Q: What is the target, and where does the binder sit?

A: It is a Roadblock/LAMTOR2 domain-containing protein from Nitrospirota, possibly a single domain of it. A 69-residue minibinder pairs its first strand with an exposed target strand and lays its first helix against the neighbouring target helix.

Q: Here is the target: MPFSDILKEVVHGTEGALGALIVGLDGIPVEEYSVNKETDLQSMTVEFSSLLKEIEKGSQAAQLGTTREVTVIAEKAMIMLRRLNEEYFFVLIINPDGNFGKGRFLLRMSVPKLLKEF

And the starting binder: DALLPVIIEFENVDDVEGLIRLAEWVFKFLRRKGYNVKITVIVFDDDGDVATTVEVEGELDNYVVRVRQ

Here is the predicted structure of the unmutated complex.
Amino acid sequence: MPFSDILKEVVHGTEGALGALIVGLDGIPVEEYSVNKETDLQSMTVEFSSLLKEIEKGSQAAQLGTTREVTVIAEKAMIMLRRLNEEYFFVLIINPDGNFGKGRFLLRMSVPKLLKEF
Amino acid sequence: DALLPVIIEFENVDDVEGLIRLAEWVFKFLRRKGYNVKITVIVFDDDGDVATTVEVEGELDNYVVRVRQ
Repeated sequence: MPFSDILKEVVHGTEGALGALIVGLDGIPVEEYSVNKETDLQSMTVEFSSLLKEIEKGSQAAQLGTTREVTVIAEKAMIMLRRLNEEYFFVLIINPDGNFGKGRFLLRMSVPKLLKEF
Repeated sequence: DALLPVIIEFENVDDVEGLIRLAEWVFKFLRRKGYNVKITVIVFDDDGDVATTVEVEGELDNYVVRVRQ
């Protein structure tokens, strides 16, 4: 199953989802999908990657290893970032009134599927 | 500026001092970028229950760290 099909499956299965991405710490998306409403995924990827990079630096400096999941709760979106491997994260972006629980579940269930495509 | 919650999750980490250092690190980074931020680091145990919470919020020169186990 290609990355794009998996991203679409998670986004369409999640009420209120705005989009999903596979992104590295450098901020370059491997894949992305958005539902064309109130989504500026490109500007978000710069902010996400900067934050993720800094969290990884802090975690290594604190001898905690790698982070598994990061959640940012903003006024217009909740952003969930789940680690796929050492280099990449799966990012799900949901409206604040969307179904976070289902989104989080589908995001986590997609990780094995995504790892097969590397 | 409105408060920006940032939640960082781990499993089975028992180094509370390390969790505090991470929370402070991320807090200072985002504060220096101009965000009004609250950092929460949450550690889950094998059963999926919260084992440890570290929270940081406030100003760069006057912030509070709260630890709950």

How are edits judged?

A: Every structure and outcome here is computed, and none has been confirmed by experiment.

Q: The first trial is Y35N. Binder loop residue Tyr35 hydrogen-bonds to target Glu47. What happens?

A: Predicted affinity is about unchanged, so the starting design remains the current lead. Asn35 makes no lasting target contact, suggesting that the bond contributes little.

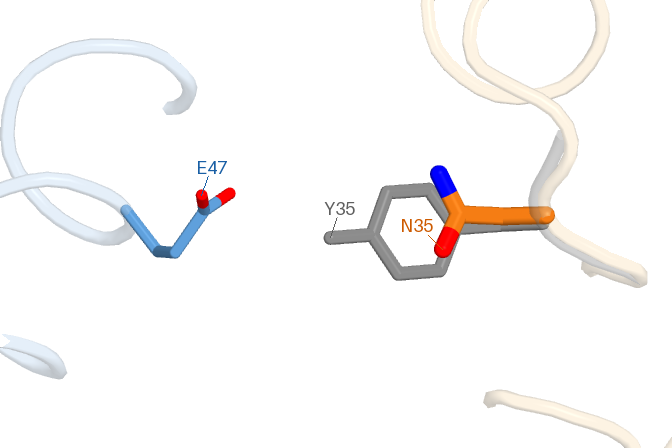
Y35N beside target Glu47, with the old side chain gray, the new one orange and target residues blue. Dashes in these pictures mark polar contacts in a single prediction; some don't hold up in repeat predictions, and the text doesn't count them.

Q: What about W25R? In the binder helix, Trp25 hydrogen-bonds to target Glu54 and touches Lys57, Gly58 and Ala61.

A: Predicted affinity rises sharply, and this becomes the current lead. Arg25 still lies against target Lys57 and Gly58 and forms a salt bridge with Glu54. Pairing that charge probably suits the site better than covering it with a ring.

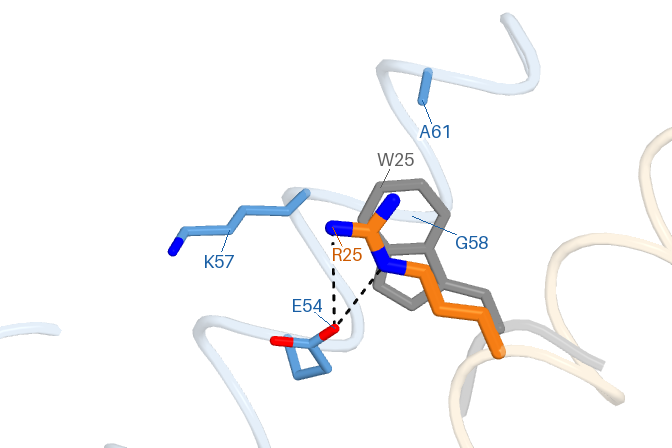
W25R with target Glu54, Lys57, Gly58 and Ala61.

Q: And E9K with L19V? Binder strand residue Glu9 forms salt bridges with target Arg68, Arg104 and Arg108, though it sits near Glu69. Binder Leu19 touches target Leu64.

A: Computed binding goes down. Val19 retains its contact, while Lys9 pairs with target Glu69 but brings positive charge near Arg104. Losing the arginine partners may be responsible, though the edits aren't separated.

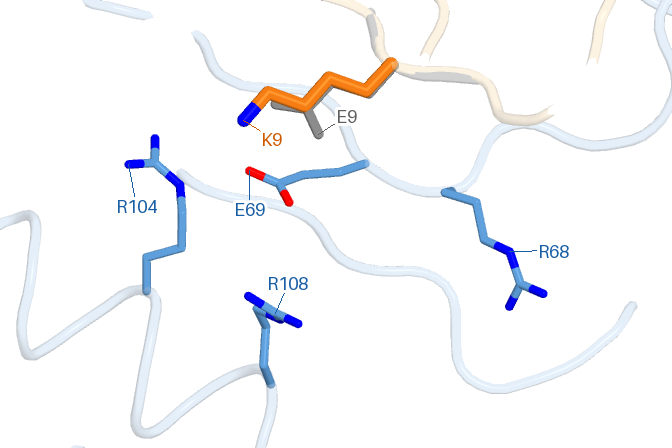
E9K with target Arg68, Glu69, Arg104 and Arg108.

Q: E9N changes that glutamate too, alongside L22Q. Binder Leu22 rests against target Ile55, Gly58 and Leu64. How does the pair fare?

A: It brings a large predicted loss. Asn9 hydrogen-bonds to target Glu69, and Gln22 to Ser59 and the Ile55 backbone. Those bonds apparently cannot replace the salt bridges and nonpolar packing, but either edit could dominate.

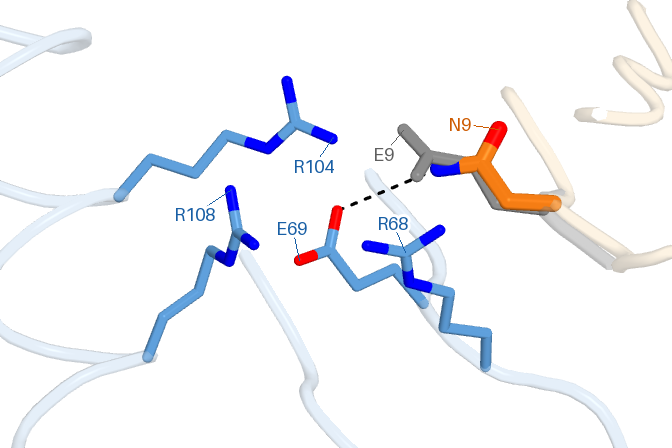
E9N among target Arg68, Glu69, Arg104 and Arg108.

Q: What if the arginines' partner changes alone, with E9H?

A: Predicted affinity falls steeply. His9 keeps backbone pairing with target Glu69 and hydrogen-bonds to Arg104, but the salt bridges vanish. This arginine cluster seems to need a negative charge.

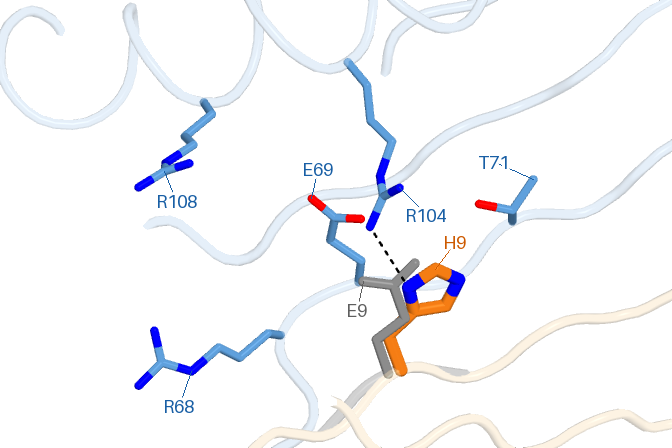
E9H near target Arg68, Glu69, Arg104 and Arg108.

Q: Next come A2P and F10Y. Binder Ala2 touches target Glu75, while binder Phe10 nestles among target Ser59, Leu64, Thr66 and Thr67. What follows?

A: The pair is predicted to improve binding, and both edits join the current lead. Pro2 only grazes Glu75. Tyr10 preserves the ring's packing and adds hydrogen bonds to Ser59 and Thr67. Its hydroxyl is a plausible cause, although neither edit is tried alone.

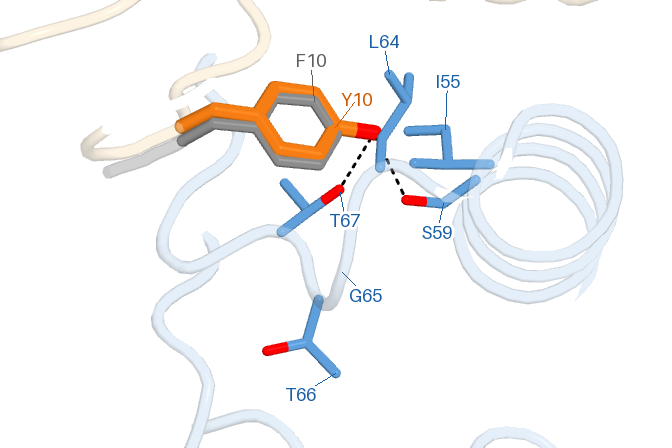
F10Y with target Ser59, Leu64, Thr66 and Thr67.

Q: How about E11H with G18S? Binder Glu11 now just brushes target Arg68, and binder Gly18 scarcely reaches target Ala62 and Leu64.

A: The result is a predicted loss. His11 leans on Arg68, while Ser18 meets Ala62 and Leu64 and hydrogen-bonds to the Ala62 backbone. These added contacts don't explain the decline.

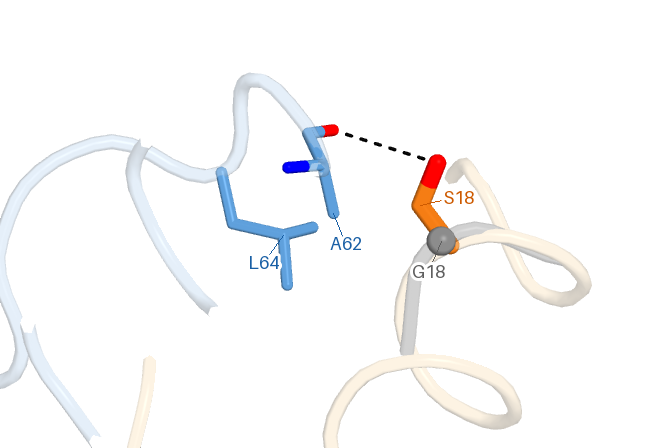
G18S beside target Ala62 and Leu64.

Q: And E9K with R25M? In the current lead, Glu9 pairs with target Arg108, and Arg25 with target Glu54.

A: Computed binding goes down sharply. Met25 touches Glu54 without a salt bridge, and Lys9 again pairs with target Glu69 while approaching Arg104. Poorer charge matching at both sites probably contributes.

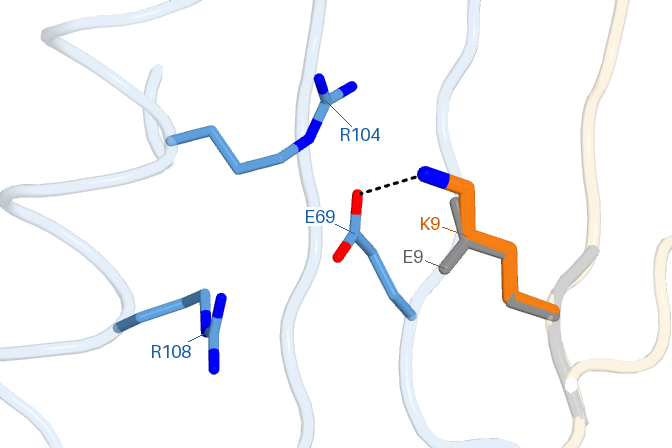
E9K with target Glu69, Arg104 and Arg108.

Q: What does P5L do? Binder Pro5 lies against target Ile73, with their backbones hydrogen-bonded.

A: Predicted affinity holds steady, so proline stays. Leu5 keeps both interactions, which may depend little on the side chain. Binder Tyr10 loses its bond to target Thr67 without evident cost.

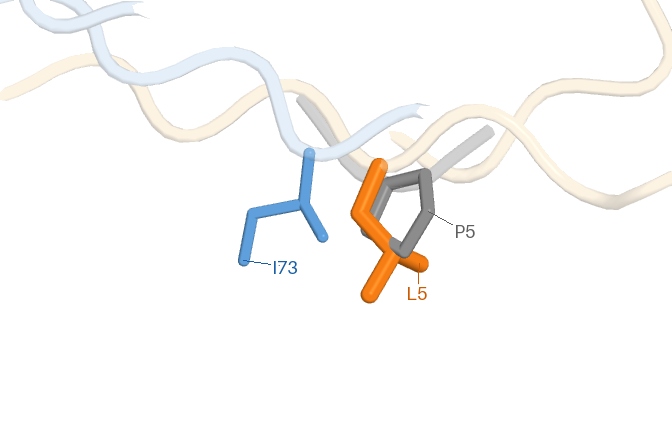
P5L beside target Ile73.

Q: Now D15I with F29E? Binder loop residue Asp15 skims target Ala62 and Leu64, and binder helix residue Phe29 covers target Ser50 and Glu54.

A: Together they are predicted to impair binding severely. Ile15 hardly reaches the target. Glu29 puts negative charge beside Glu54, and the salt bridges from binder Arg25 to target Glu54 and binder Lys33 to target Glu47 disappear. Repulsion is a likely cause, though F29E isn't isolated.

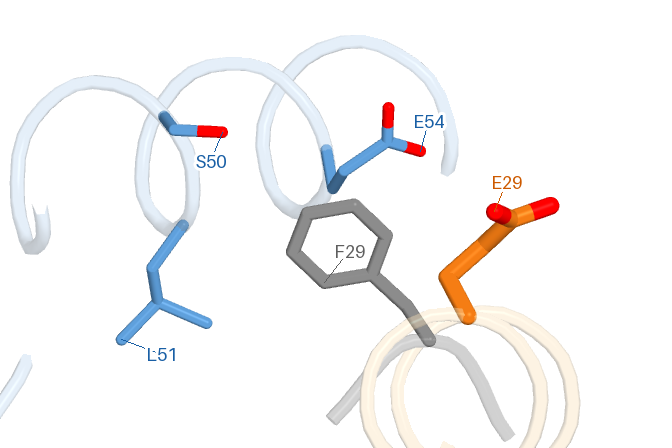
F29E with target Ser50, Leu51 and Glu54.

Q: And P5E, replacing the proline that rests on target Ile73?

A: Computed binding hardly moves. Glu5 gives up the packing but retains the backbone bond, suggesting that strand pairing is what counts here.

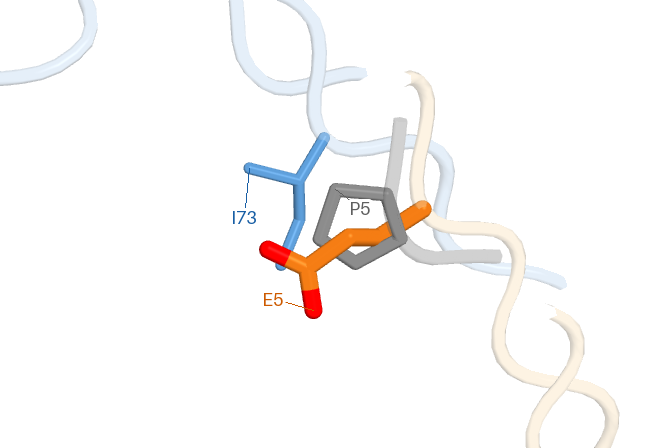
P5E next to target Ile73.

Q: What of I7Y with L19A? Binder Ile7 touches target Thr71 and pairs with its backbone, while binder Leu19 meets target Leu64.

A: There is no clear predicted change, and neither edit is kept. Tyr7 also reaches target Ile73, whereas Ala19 largely withdraws from Leu64. The effects could be small or could cancel.

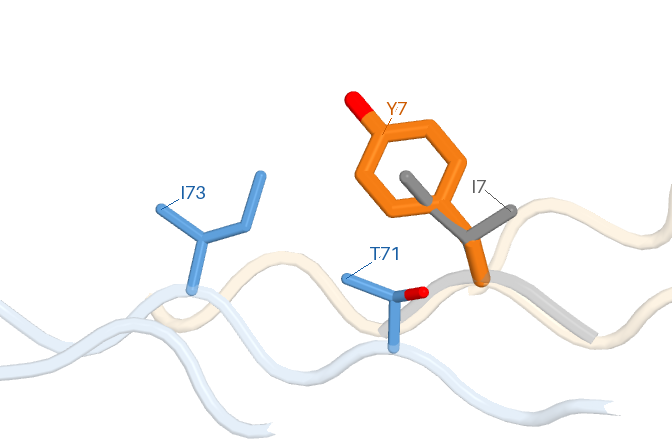
I7Y with target Thr71 and Ile73.

Q: Binder helix residue Leu30 contacts target Leu51. How does L30D fare?

A: Predicted affinity falls. Asp30 makes little contact with Leu51, and placing a charge in this nonpolar spot is probably costly.

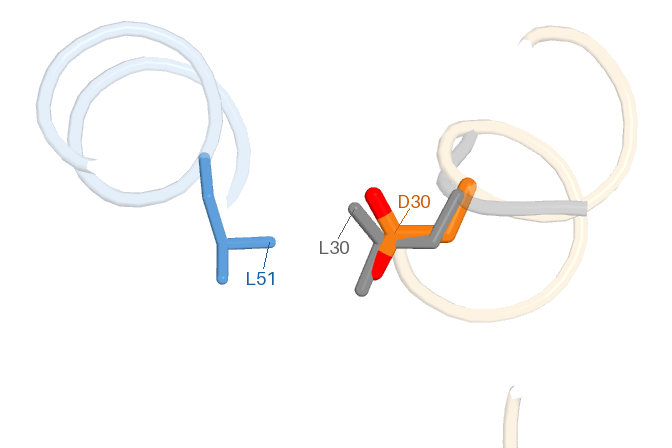
L30D beside target Leu51.

Q: What about I7Y alone, at the isoleucine opposite target Thr71?

A: Computed binding stays level. Tyr7 keeps the backbone bond and adds contact with target Ile73 to no apparent benefit, which suggests that L19A also matters little in the earlier pair.

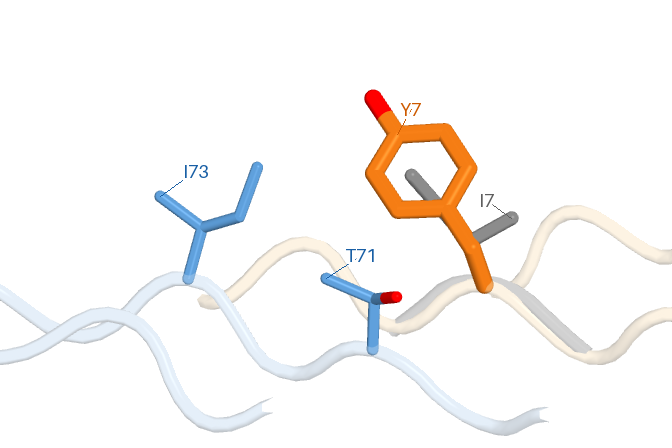
I7Y near target Thr71 and Ile73.

Q: And L30A, shortening the leucine that meets target Leu51?

A: Predicted affinity is much the same, and leucine stays. Ala30 scarcely reaches Leu51, but binder Val6 and Phe29 now touch it, perhaps compensating. Aspartate's penalty therefore seems to reflect its chemistry more than the missing leucine.

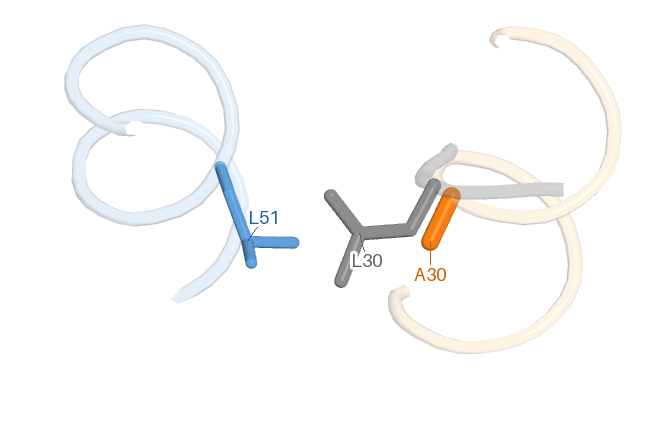
L30A next to target Leu51.

Q: Binder helix residue Arg21 has only glancing contact with target Ala62. What does R21D do?

A: It leaves computed binding essentially unchanged. Asp21 has no persistent target contact, so this position probably lies too far out for its charge to matter.

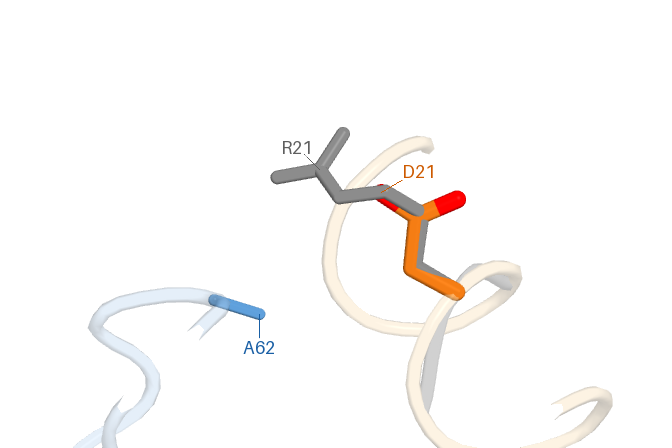
R21D near target Ala62.

Q: How about L4W with E9H? Binder Leu4 sits against target Val72 and Ala74, and binder Glu9 pairs with target Arg108.

A: A large predicted loss follows. Trp4 keeps Ala74 but loses Val72, and His9 lacks the salt bridge. Given its earlier result alone, E9H could account for this, leaving tryptophan's effect unclear.

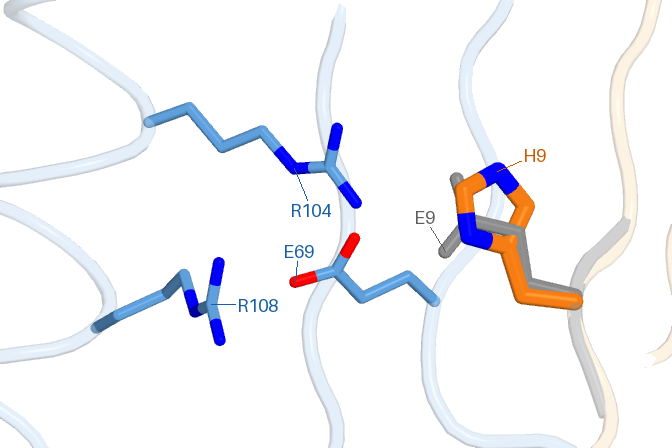
E9H with target Glu69, Arg104 and Arg108.

Q: And I7F, where the isoleucine lies along target Thr71?

A: Predicted affinity shows no real shift, so isoleucine stays. Like tyrosine, Phe7 retains the backbone bond and reaches target Ile73, but a ring seems to offer no advantage.

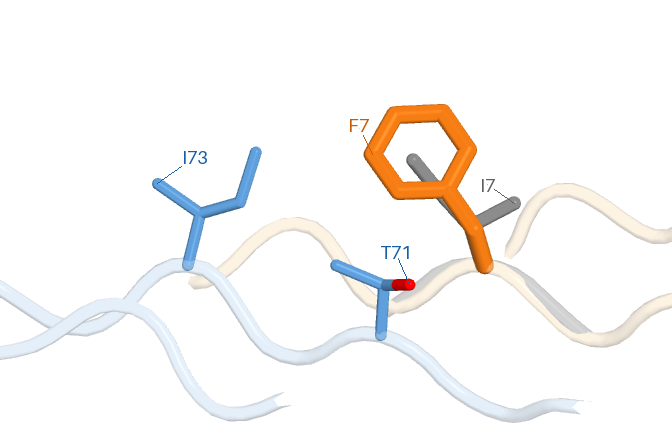
I7F with target Thr71 and Ile73.

Q: Which design comes out best overall?

A: The one carrying A2P, F10Y and W25R. Its predicted affinity is far above the starting design's, and its interface is modelled with confidence.

Its sequence is: DPLLPVIIEYENVDDVEGLIRLAERVFKFLRRKGYNVKITVIVFDDDGDVATTVEVEGELDNYVVRVRQ

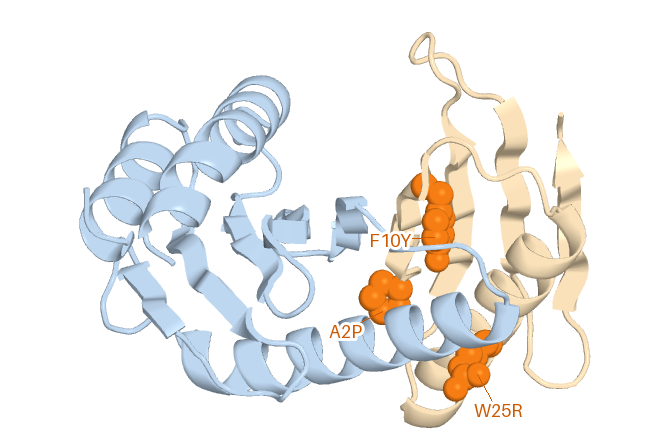
The final complex, with the target pale blue, the binder pale orange and the side chains changed by A2P, F10Y and W25R as orange spheres.

Q: What does this target want from a binder?

A: The predictions favor a strand whose positions 5, 7 and 9 pair with the target backbone between Arg68 and Ile73. Binder positions 5 and 7 tolerate the replacements tried, but position 9 needs an acidic side chain facing the target's arginines. Tyrosine at 10, favored together with Pro2, supplies both packing and hydrogen bonds.

On the binder helix, they favor arginine at 25 opposite target Glu54. Nonpolar Leu22 and Phe29 look worth keeping, though that evidence comes from paired edits, and position 30 accepts leucine or alanine. They argue against neutral or positive residues at 9, aspartate at 30 and probably an acid at 29. Extra contacts alone do not reliably raise predicted affinity.